Student: What is the target, and where does the binder sit?

Tutor: It is a GFA family protein from Pseudomonadota. The binder, a nanobody, is modelled against a surface of strands and loops that takes in the target's C-terminal stretch.

Student: Here is the target: MRYMGGCHCGNIEIEIDGELTAALSCNCSICSKKGALLWAVPHDRLKVRAVEEPARYLFNNHVIVHRFCAKCGMHPYGEDAAEQPGRSAYVNIRCLEEVDLASVPRVEFDGRSIL

And the starting nanobody: EVQLVESGGGLVQAGESLRLSCAASGSIDEDAVIGWYRQPPGKQREGVAAILFYNFSFYAESVKGRFAISKANAKNTVYLQMNSLRPEDTAVYYCKVSQTNDSYWGQGTQVTVSS

In silico complex, binder last:
Amino acid sequence: MRYMGGCHCGNIEIEIDGELTAALSCNCSICSKKGALLWAVPHDRLKVRAVEEPARYLFNNHVIVHRFCAKCGMHPYGEDAAEQPGRSAYVNIRCLEEVDLASVPRVEFDGRSIL
Amino acid sequence: EVQLVESGGGLVQAGESLRLSCAASGSIDEDAVIGWYRQPPGKQREGVAAILFYNFSFYAESVKGRFAISKANAKNTVYLQMNSLRPEDTAVYYCKVSQTNDSYWGQGTQVTVSS
């Protein structure tokens, strides 16, 4: 199934092809602050279009790049920093169109303890 | 509803390998988050590795490149392959399964790495 989404101001548009069956609720320091519900997908399932390059933020071992819109501050996705086969993207499903968030099962991910 | 039993611990020399198993008494949901934690002597329990739905895995920095988490759904079993063991890996190791409404802990298995 194809999902569309992006930031609030239209700068960043995302398109994802896949099955959204559950979302990760991560308790790590950055995810708890932004309230993200994450959908982990193979990176080749994610297409990103932006007028201005999405801003980047890395913390804690610099293994995940958090991508956000510098104009409106929304965080549509993150991605593995290493550009290698098997690379993953982490889509914030709050930024997807026509998704009933209440209908998506949530599974706790203890990122604080592991990341 | 799900009971978890860890096995595979023991006493080994630094540089050796061990494989831990976590056997589940019932089916583990396809979208469950499965993690390994450890409690070193006199310290708080800490996260070691996690495997997510779509088989994405994460590792604590201290074990990255040495440990590998995997699952065998046909056997209801999760594994932790521990290579190049160090004395600081000495701990009781626990598996945890997180599902939509529930999480379950195993009782732990002792790993002791002598220098």

Tutor: We number sequentially along each chain, without an antibody scheme. Every structure and effect here is computed, and none is measured.

Student: Would dropping Leu52Arg, in CDR2, from the panel mean missing a better binder?

Tutor: No, predicted binding declines. Leu52 rests against the target's Leu24 and Phe109, whereas the arginine mutant has no reliable placement. A charge probably suits that greasy patch poorly.

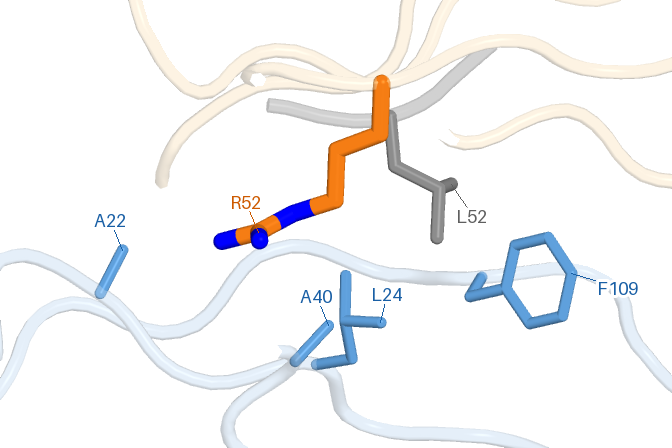
Leu52Arg near target Leu24 and Phe109, with the old side chain gray, the new one orange and target residues blue. Dashes in these pictures mark polar contacts in a single prediction; the description keeps to bonds found in a majority of the models.

Student: Assume Phe53His is introduced, also in CDR2. Is binding predicted to drop?

Tutor: No, it is predicted to rise greatly, and this mutant becomes the parent, the design we build on. Phe53 lies against target Ala22, Ala23 and Leu24, yet His53 makes no consistent contact. Elsewhere, binder Val33 gains target Phe109, and binder Tyr54 touches and hydrogen-bonds to target Arg45. Removing the larger ring may let the nanobody settle differently.

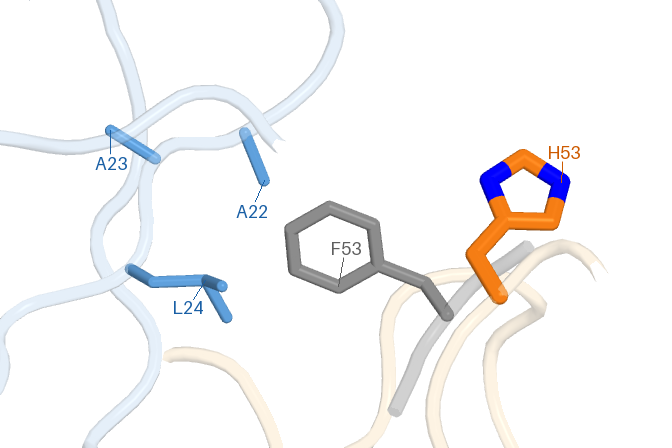
Phe53His with target Ala22, Ala23 and Leu24.

Student: Should Val33Lys, in CDR1, be avoided?

Tutor: Yes, predicted binding drops sharply. Val33 nestles against the target's Val107 and Phe109, and with lysine the complex cannot be modelled with confidence. Burying a charge between those nonpolar residues is likely costly.

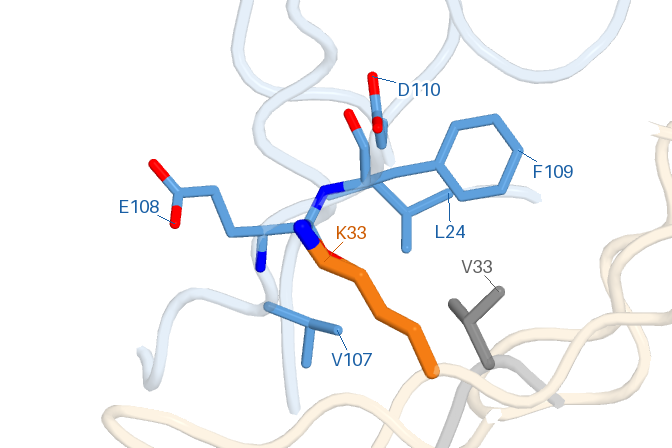
Val33Lys with target Val107, Glu108 and Phe109.

Student: Does Tyr54Thr, in CDR2, loosen the hold on the target?

Tutor: No, the predicted hold becomes firmer, so Thr54 joins the parent. Tyrosine reaches target Pro42 and Arg45; the shorter threonine sits against target Val41 and Ser88, hydrogen-bonding to the serine. Binder His53 now touches target Ala40 and hydrogen-bonds to its backbone, and binder Leu52 gains target Tyr90. Although binder Phe56 leaves target Ala40, Val41 and Pro42, the loop seems to fit better overall.

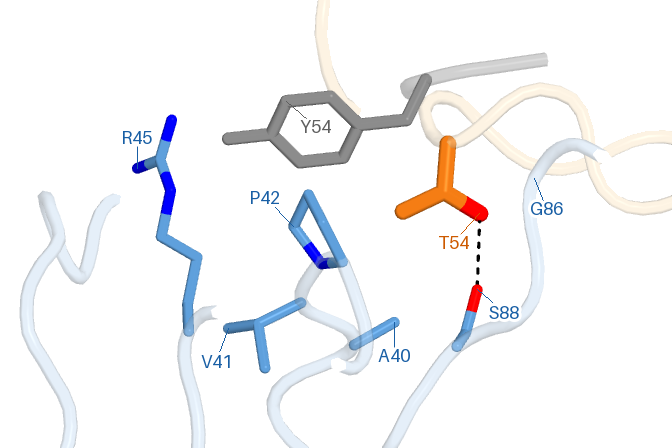
Tyr54Thr with target Val41, Pro42, Arg45 and Ser88.

Student: Weaker or stronger: the binder with Phe58Tyr, at the edge of CDR2?

Tutor: Much weaker, by prediction. Phe58 sits among target Ile64, Phe109, Ile114 and Leu115. Tyrosine adds contact with target Val63 and hydrogen bonds to Asp80 and Tyr90 but loses Ile114, while binder Phe56 loses target Gln84. Perhaps satisfying the hydroxyl shifts the ring from its best position. New hydrogen bonds do not guarantee a gain.

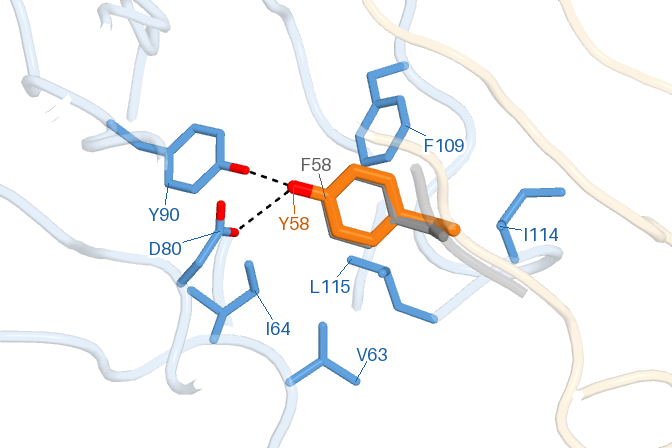
Phe58Tyr with target Ile64, Asp80, Tyr90 and Ile114.

Student: If I leave the reversal His53Phe off the panel, do I miss a better binder?

Tutor: No, predicted binding falls steeply. In this parent, His53 contacts target Ala40 and hydrogen-bonds to its backbone. Phenylalanine cannot make that bond and only grazes target Ala22 and Leu24, and binder Thr54 loses target Val41. A polar ring appears to help seat the loop.

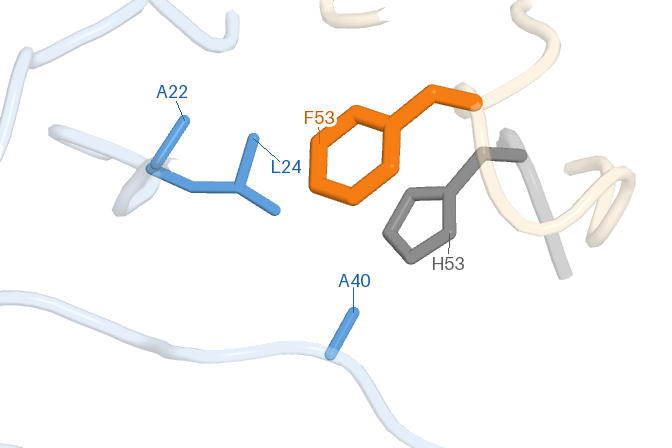
His53Phe with target Ala22, Leu24 and Ala40.

Student: Suppose we introduce Thr54Ser/Ser98Arg, pairing CDR2 with CDR3. Is binding predicted to drop?

Tutor: Yes, heavily. In the parent, Thr54 engages target Val41 and Ser88, while Ser98 just brushes target Val107 and Glu108. The mutant has no dependable binding position. Losing threonine's methyl group could matter, as could arginine's bulk, but we cannot separate them.

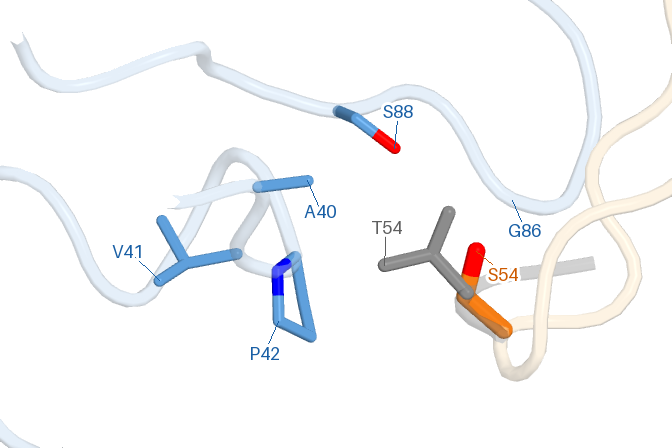
Thr54Ser, laid onto the parent's pose, with target Ala40, Val41 and Ser88.

Student: Is Gln99Phe, in CDR3, one to avoid?

Tutor: Yes, predicted binding drops. Either side chain only skims target Arg106 and Val107. Binder Thr54 gains target Ala40, and binder Lys96 and Ser98 reach target Glu108, the lysine through a salt bridge. These contacts do not explain the decline.

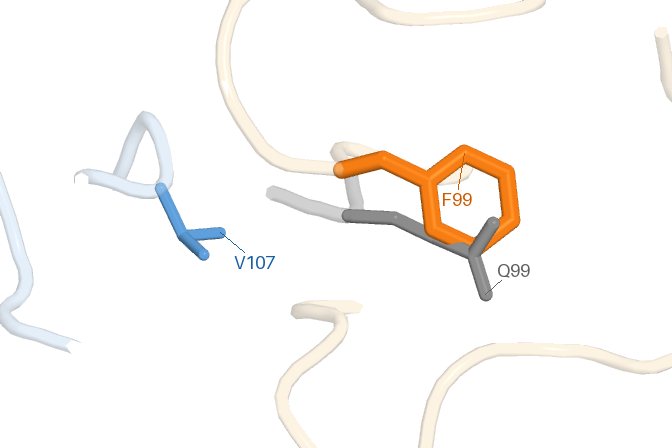
Gln99Phe beside target Val107.

Student: Does Phe56Ser/Gln99Asp, spanning CDR2 and CDR3, reduce the binder's hold?

Tutor: No, the modelled hold tightens, and both substitutions enter the parent. Phe56 leans on target Asp80, Gln84, Gly86 and Arg87, whereas Ser56 hydrogen-bonds to target Asp80 and Ser88. Asp99, like glutamine, hardly meets target Arg106 and Val107. Binder Leu52 gains target Leu24 and binder Thr54 gains target Ala40, though binder Asn101 loses a backbone hydrogen bond to target Arg106. Serine plausibly suits its polar neighbors, but neither substitution is tested alone, so neither gets the credit.

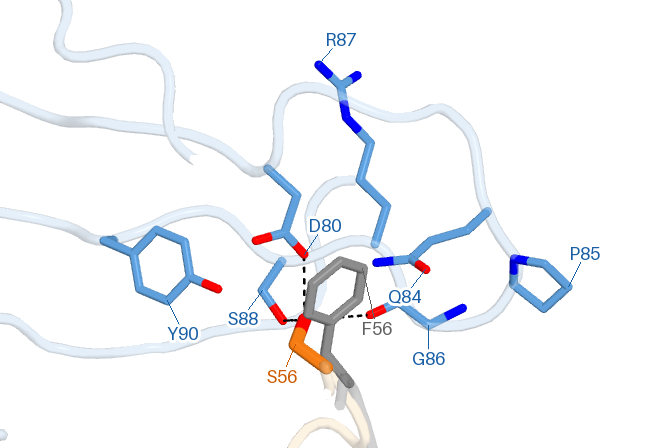
Phe56Ser with target Asp80, Gln84, Gly86, Arg87 and Ser88.

Student: Weaker or stronger with Val33Ile/His53Tyr?

Tutor: Weaker, the prediction says. Ile33 keeps target Val107 and Phe109 and adds Leu24, which binder Leu52 loses. Tyr53 preserves histidine's contact and backbone hydrogen bond with target Ala40. The larger side chains may crowd the interface, but either could be responsible.

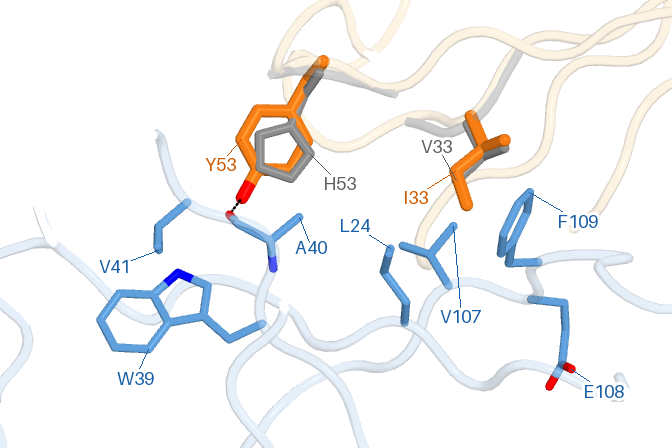
Val33Ile/His53Tyr with target Leu24, Ala40, Val107 and Phe109.

Student: I'm tempted to skip Ser98Asp. Would I be passing over a better binder?

Tutor: No, it is predicted to bind about the same, so the parent stays. Serine lightly touches target Val107 and Glu108, while aspartate rests against Glu108. The closer contact pairs like charges, which may cancel any benefit.

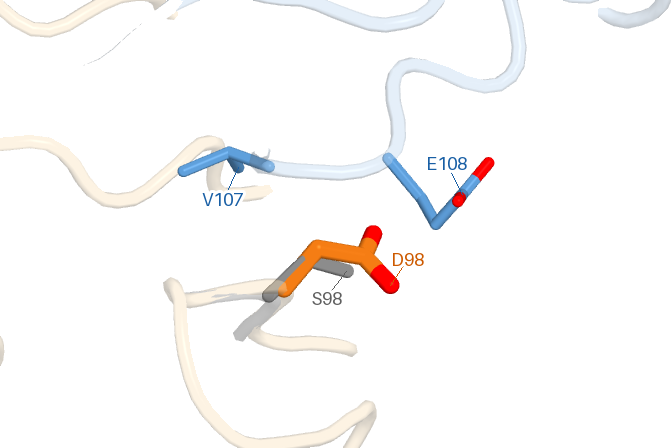
Ser98Asp with target Val107 and Glu108.

Student: Assume Ser103Thr goes into CDR3. Does predicted binding fall?

Tutor: No, it is predicted to stay level, and we retain serine. Ser103 has no lasting contact, and threonine merely grazes target Glu108. An extra methyl at the rim probably buries too little to matter.

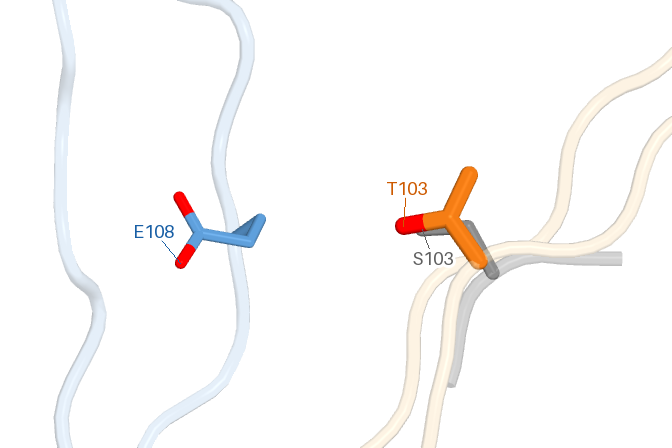
Ser103Thr beside target Glu108.

Student: Should Leu52Ile be avoided?

Tutor: Not necessarily; it is predicted to be neutral, though the parent keeps leucine. Both isomers contact target Leu24, Tyr90 and Phe109, and binder Phe58 loses target Val63 without evident cost. Taken with the arginine mutant, this suggests that nonpolar character matters more than exact branching.

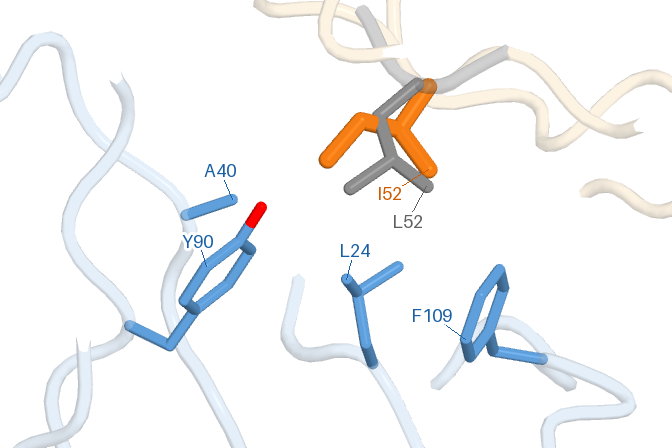
Leu52Ile with target Leu24, Tyr90 and Phe109.

Student: Does Asn101Arg, in CDR3, weaken the grip?

Tutor: No, the predicted grip is essentially unaffected, and asparagine stays. Neither residue makes persistent contact with the target, so the added charge seems to have nothing to act on.

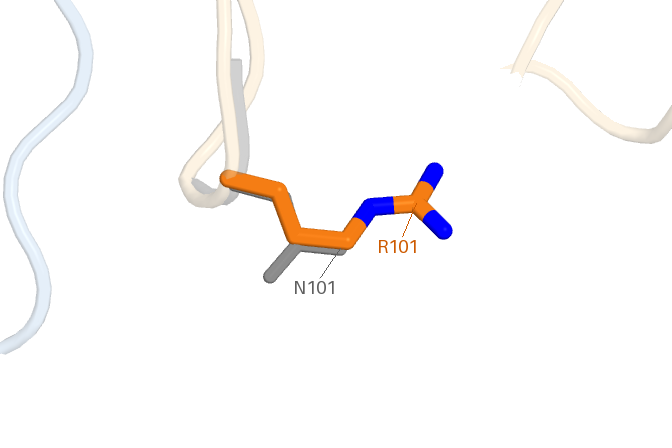
Asn101Arg, with no target residue close enough to be drawn.

Student: Weaker or stronger: the binder with Ser56Pro?

Tutor: Far weaker in the prediction. Serine's hydrogen bonds to target Asp80 and Ser88 give way to faint contact with Ser88 and Tyr90. Binder Phe58 gains target Tyr90, but binder Leu52 loses it, and binder His53 lets go of target Ala40 entirely. Proline lacks a hydroxyl and constrains the backbone, so it probably disturbs the whole loop.

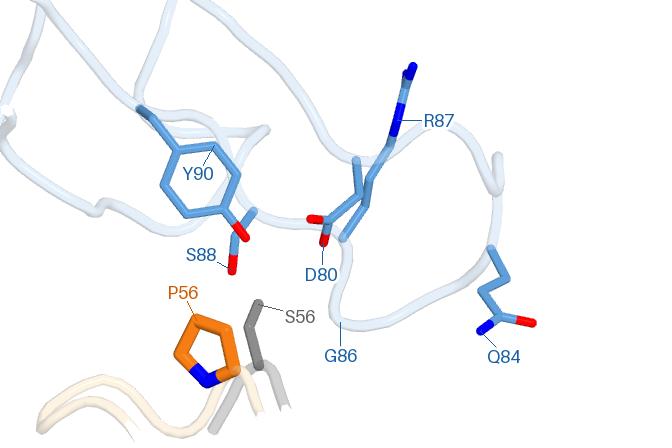
Ser56Pro with target Asp80, Ser88 and Tyr90.

Student: Would cutting Thr100Tyr, in CDR3, from the panel cost me a better binder?

Tutor: No, computed binding declines. Threonine and tyrosine both lie against target Pro105. The ring finds no new partner, but the contacts give no clear reason for the loss.

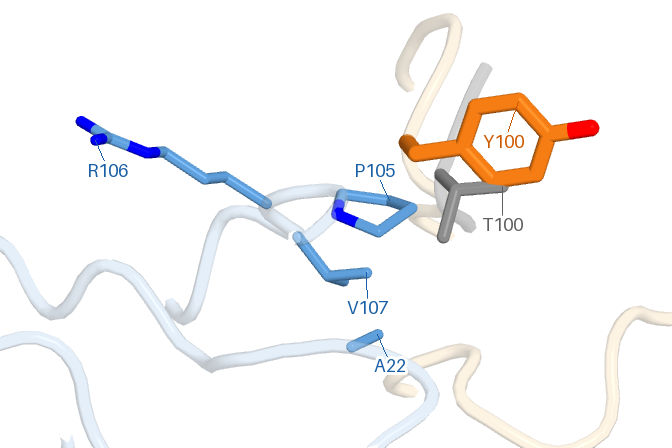
Thr100Tyr with target Pro105, Arg106 and Val107.

Student: Say Phe58Gln is introduced. Is binding predicted to drop?

Tutor: Yes, by a large margin. The parent's Phe58 is surrounded by target Val63, Ile64, Phe109, Ile114 and Leu115, and the glutamine mutant yields no trustworthy complex. Like tyrosine, glutamine brings a polar group to a cluster that appears to prefer plain hydrocarbon.

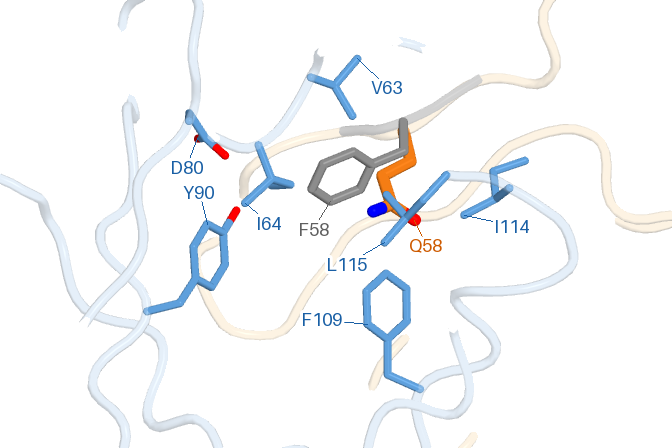
Phe58Gln, laid onto the parent's pose, with target Val63, Ile64, Phe109, Ile114 and Leu115.

Student: Which design comes out best overall?

Tutor: The one carrying Phe53His/Tyr54Thr/Phe56Ser/Gln99Asp. It is predicted to bind far better than the start, with a confidently modelled interface.

Its sequence is: EVQLVESGGGLVQAGESLRLSCAASGSIDEDAVIGWYRQPPGKQREGVAAILHTNSSFYAESVKGRFAISKANAKNTVYLQMNSLRPEDTAVYYCKVSDTNDSYWGQGTQVTVSS

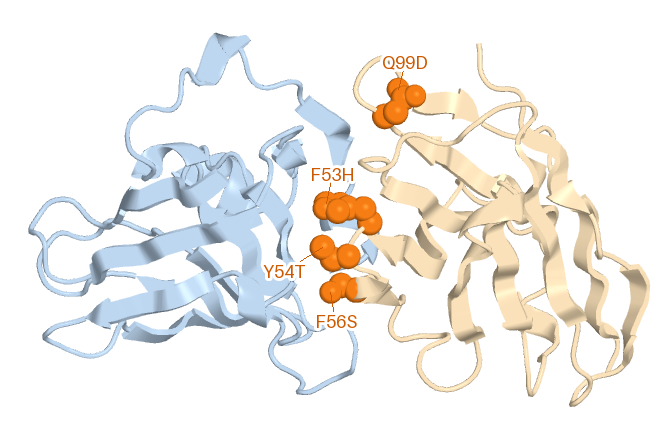
The whole final complex, with the target pale blue, the binder pale orange and side chains that differ from the start as orange spheres.

Student: So what does this target want from a binder?

Tutor: The predictions favor nonpolar side chains around the target's Phe109: valine at binder position 33, leucine or isoleucine at 52, and phenylalanine at 58. Beside them, they favor compact polar residues in CDR2, with His53 bonding to the backbone of target Ala40, Thr54 to target Ser88, and Ser56 to target Asp80 and Ser88.

Binder Asp31 and framework Tyr37 add hydrogen bonds to target Thr21 and Asp110 respectively, though neither is varied. In CDR3, Thr100 touches target Pro105, while the single substitutions at 98, 101 and 103 make little predicted difference.

The predictions argue against a positive charge at binder positions 33 or 52, a polar group at 58, phenylalanine at 53, proline at 56, and aromatic rings at 54, 99 or 100.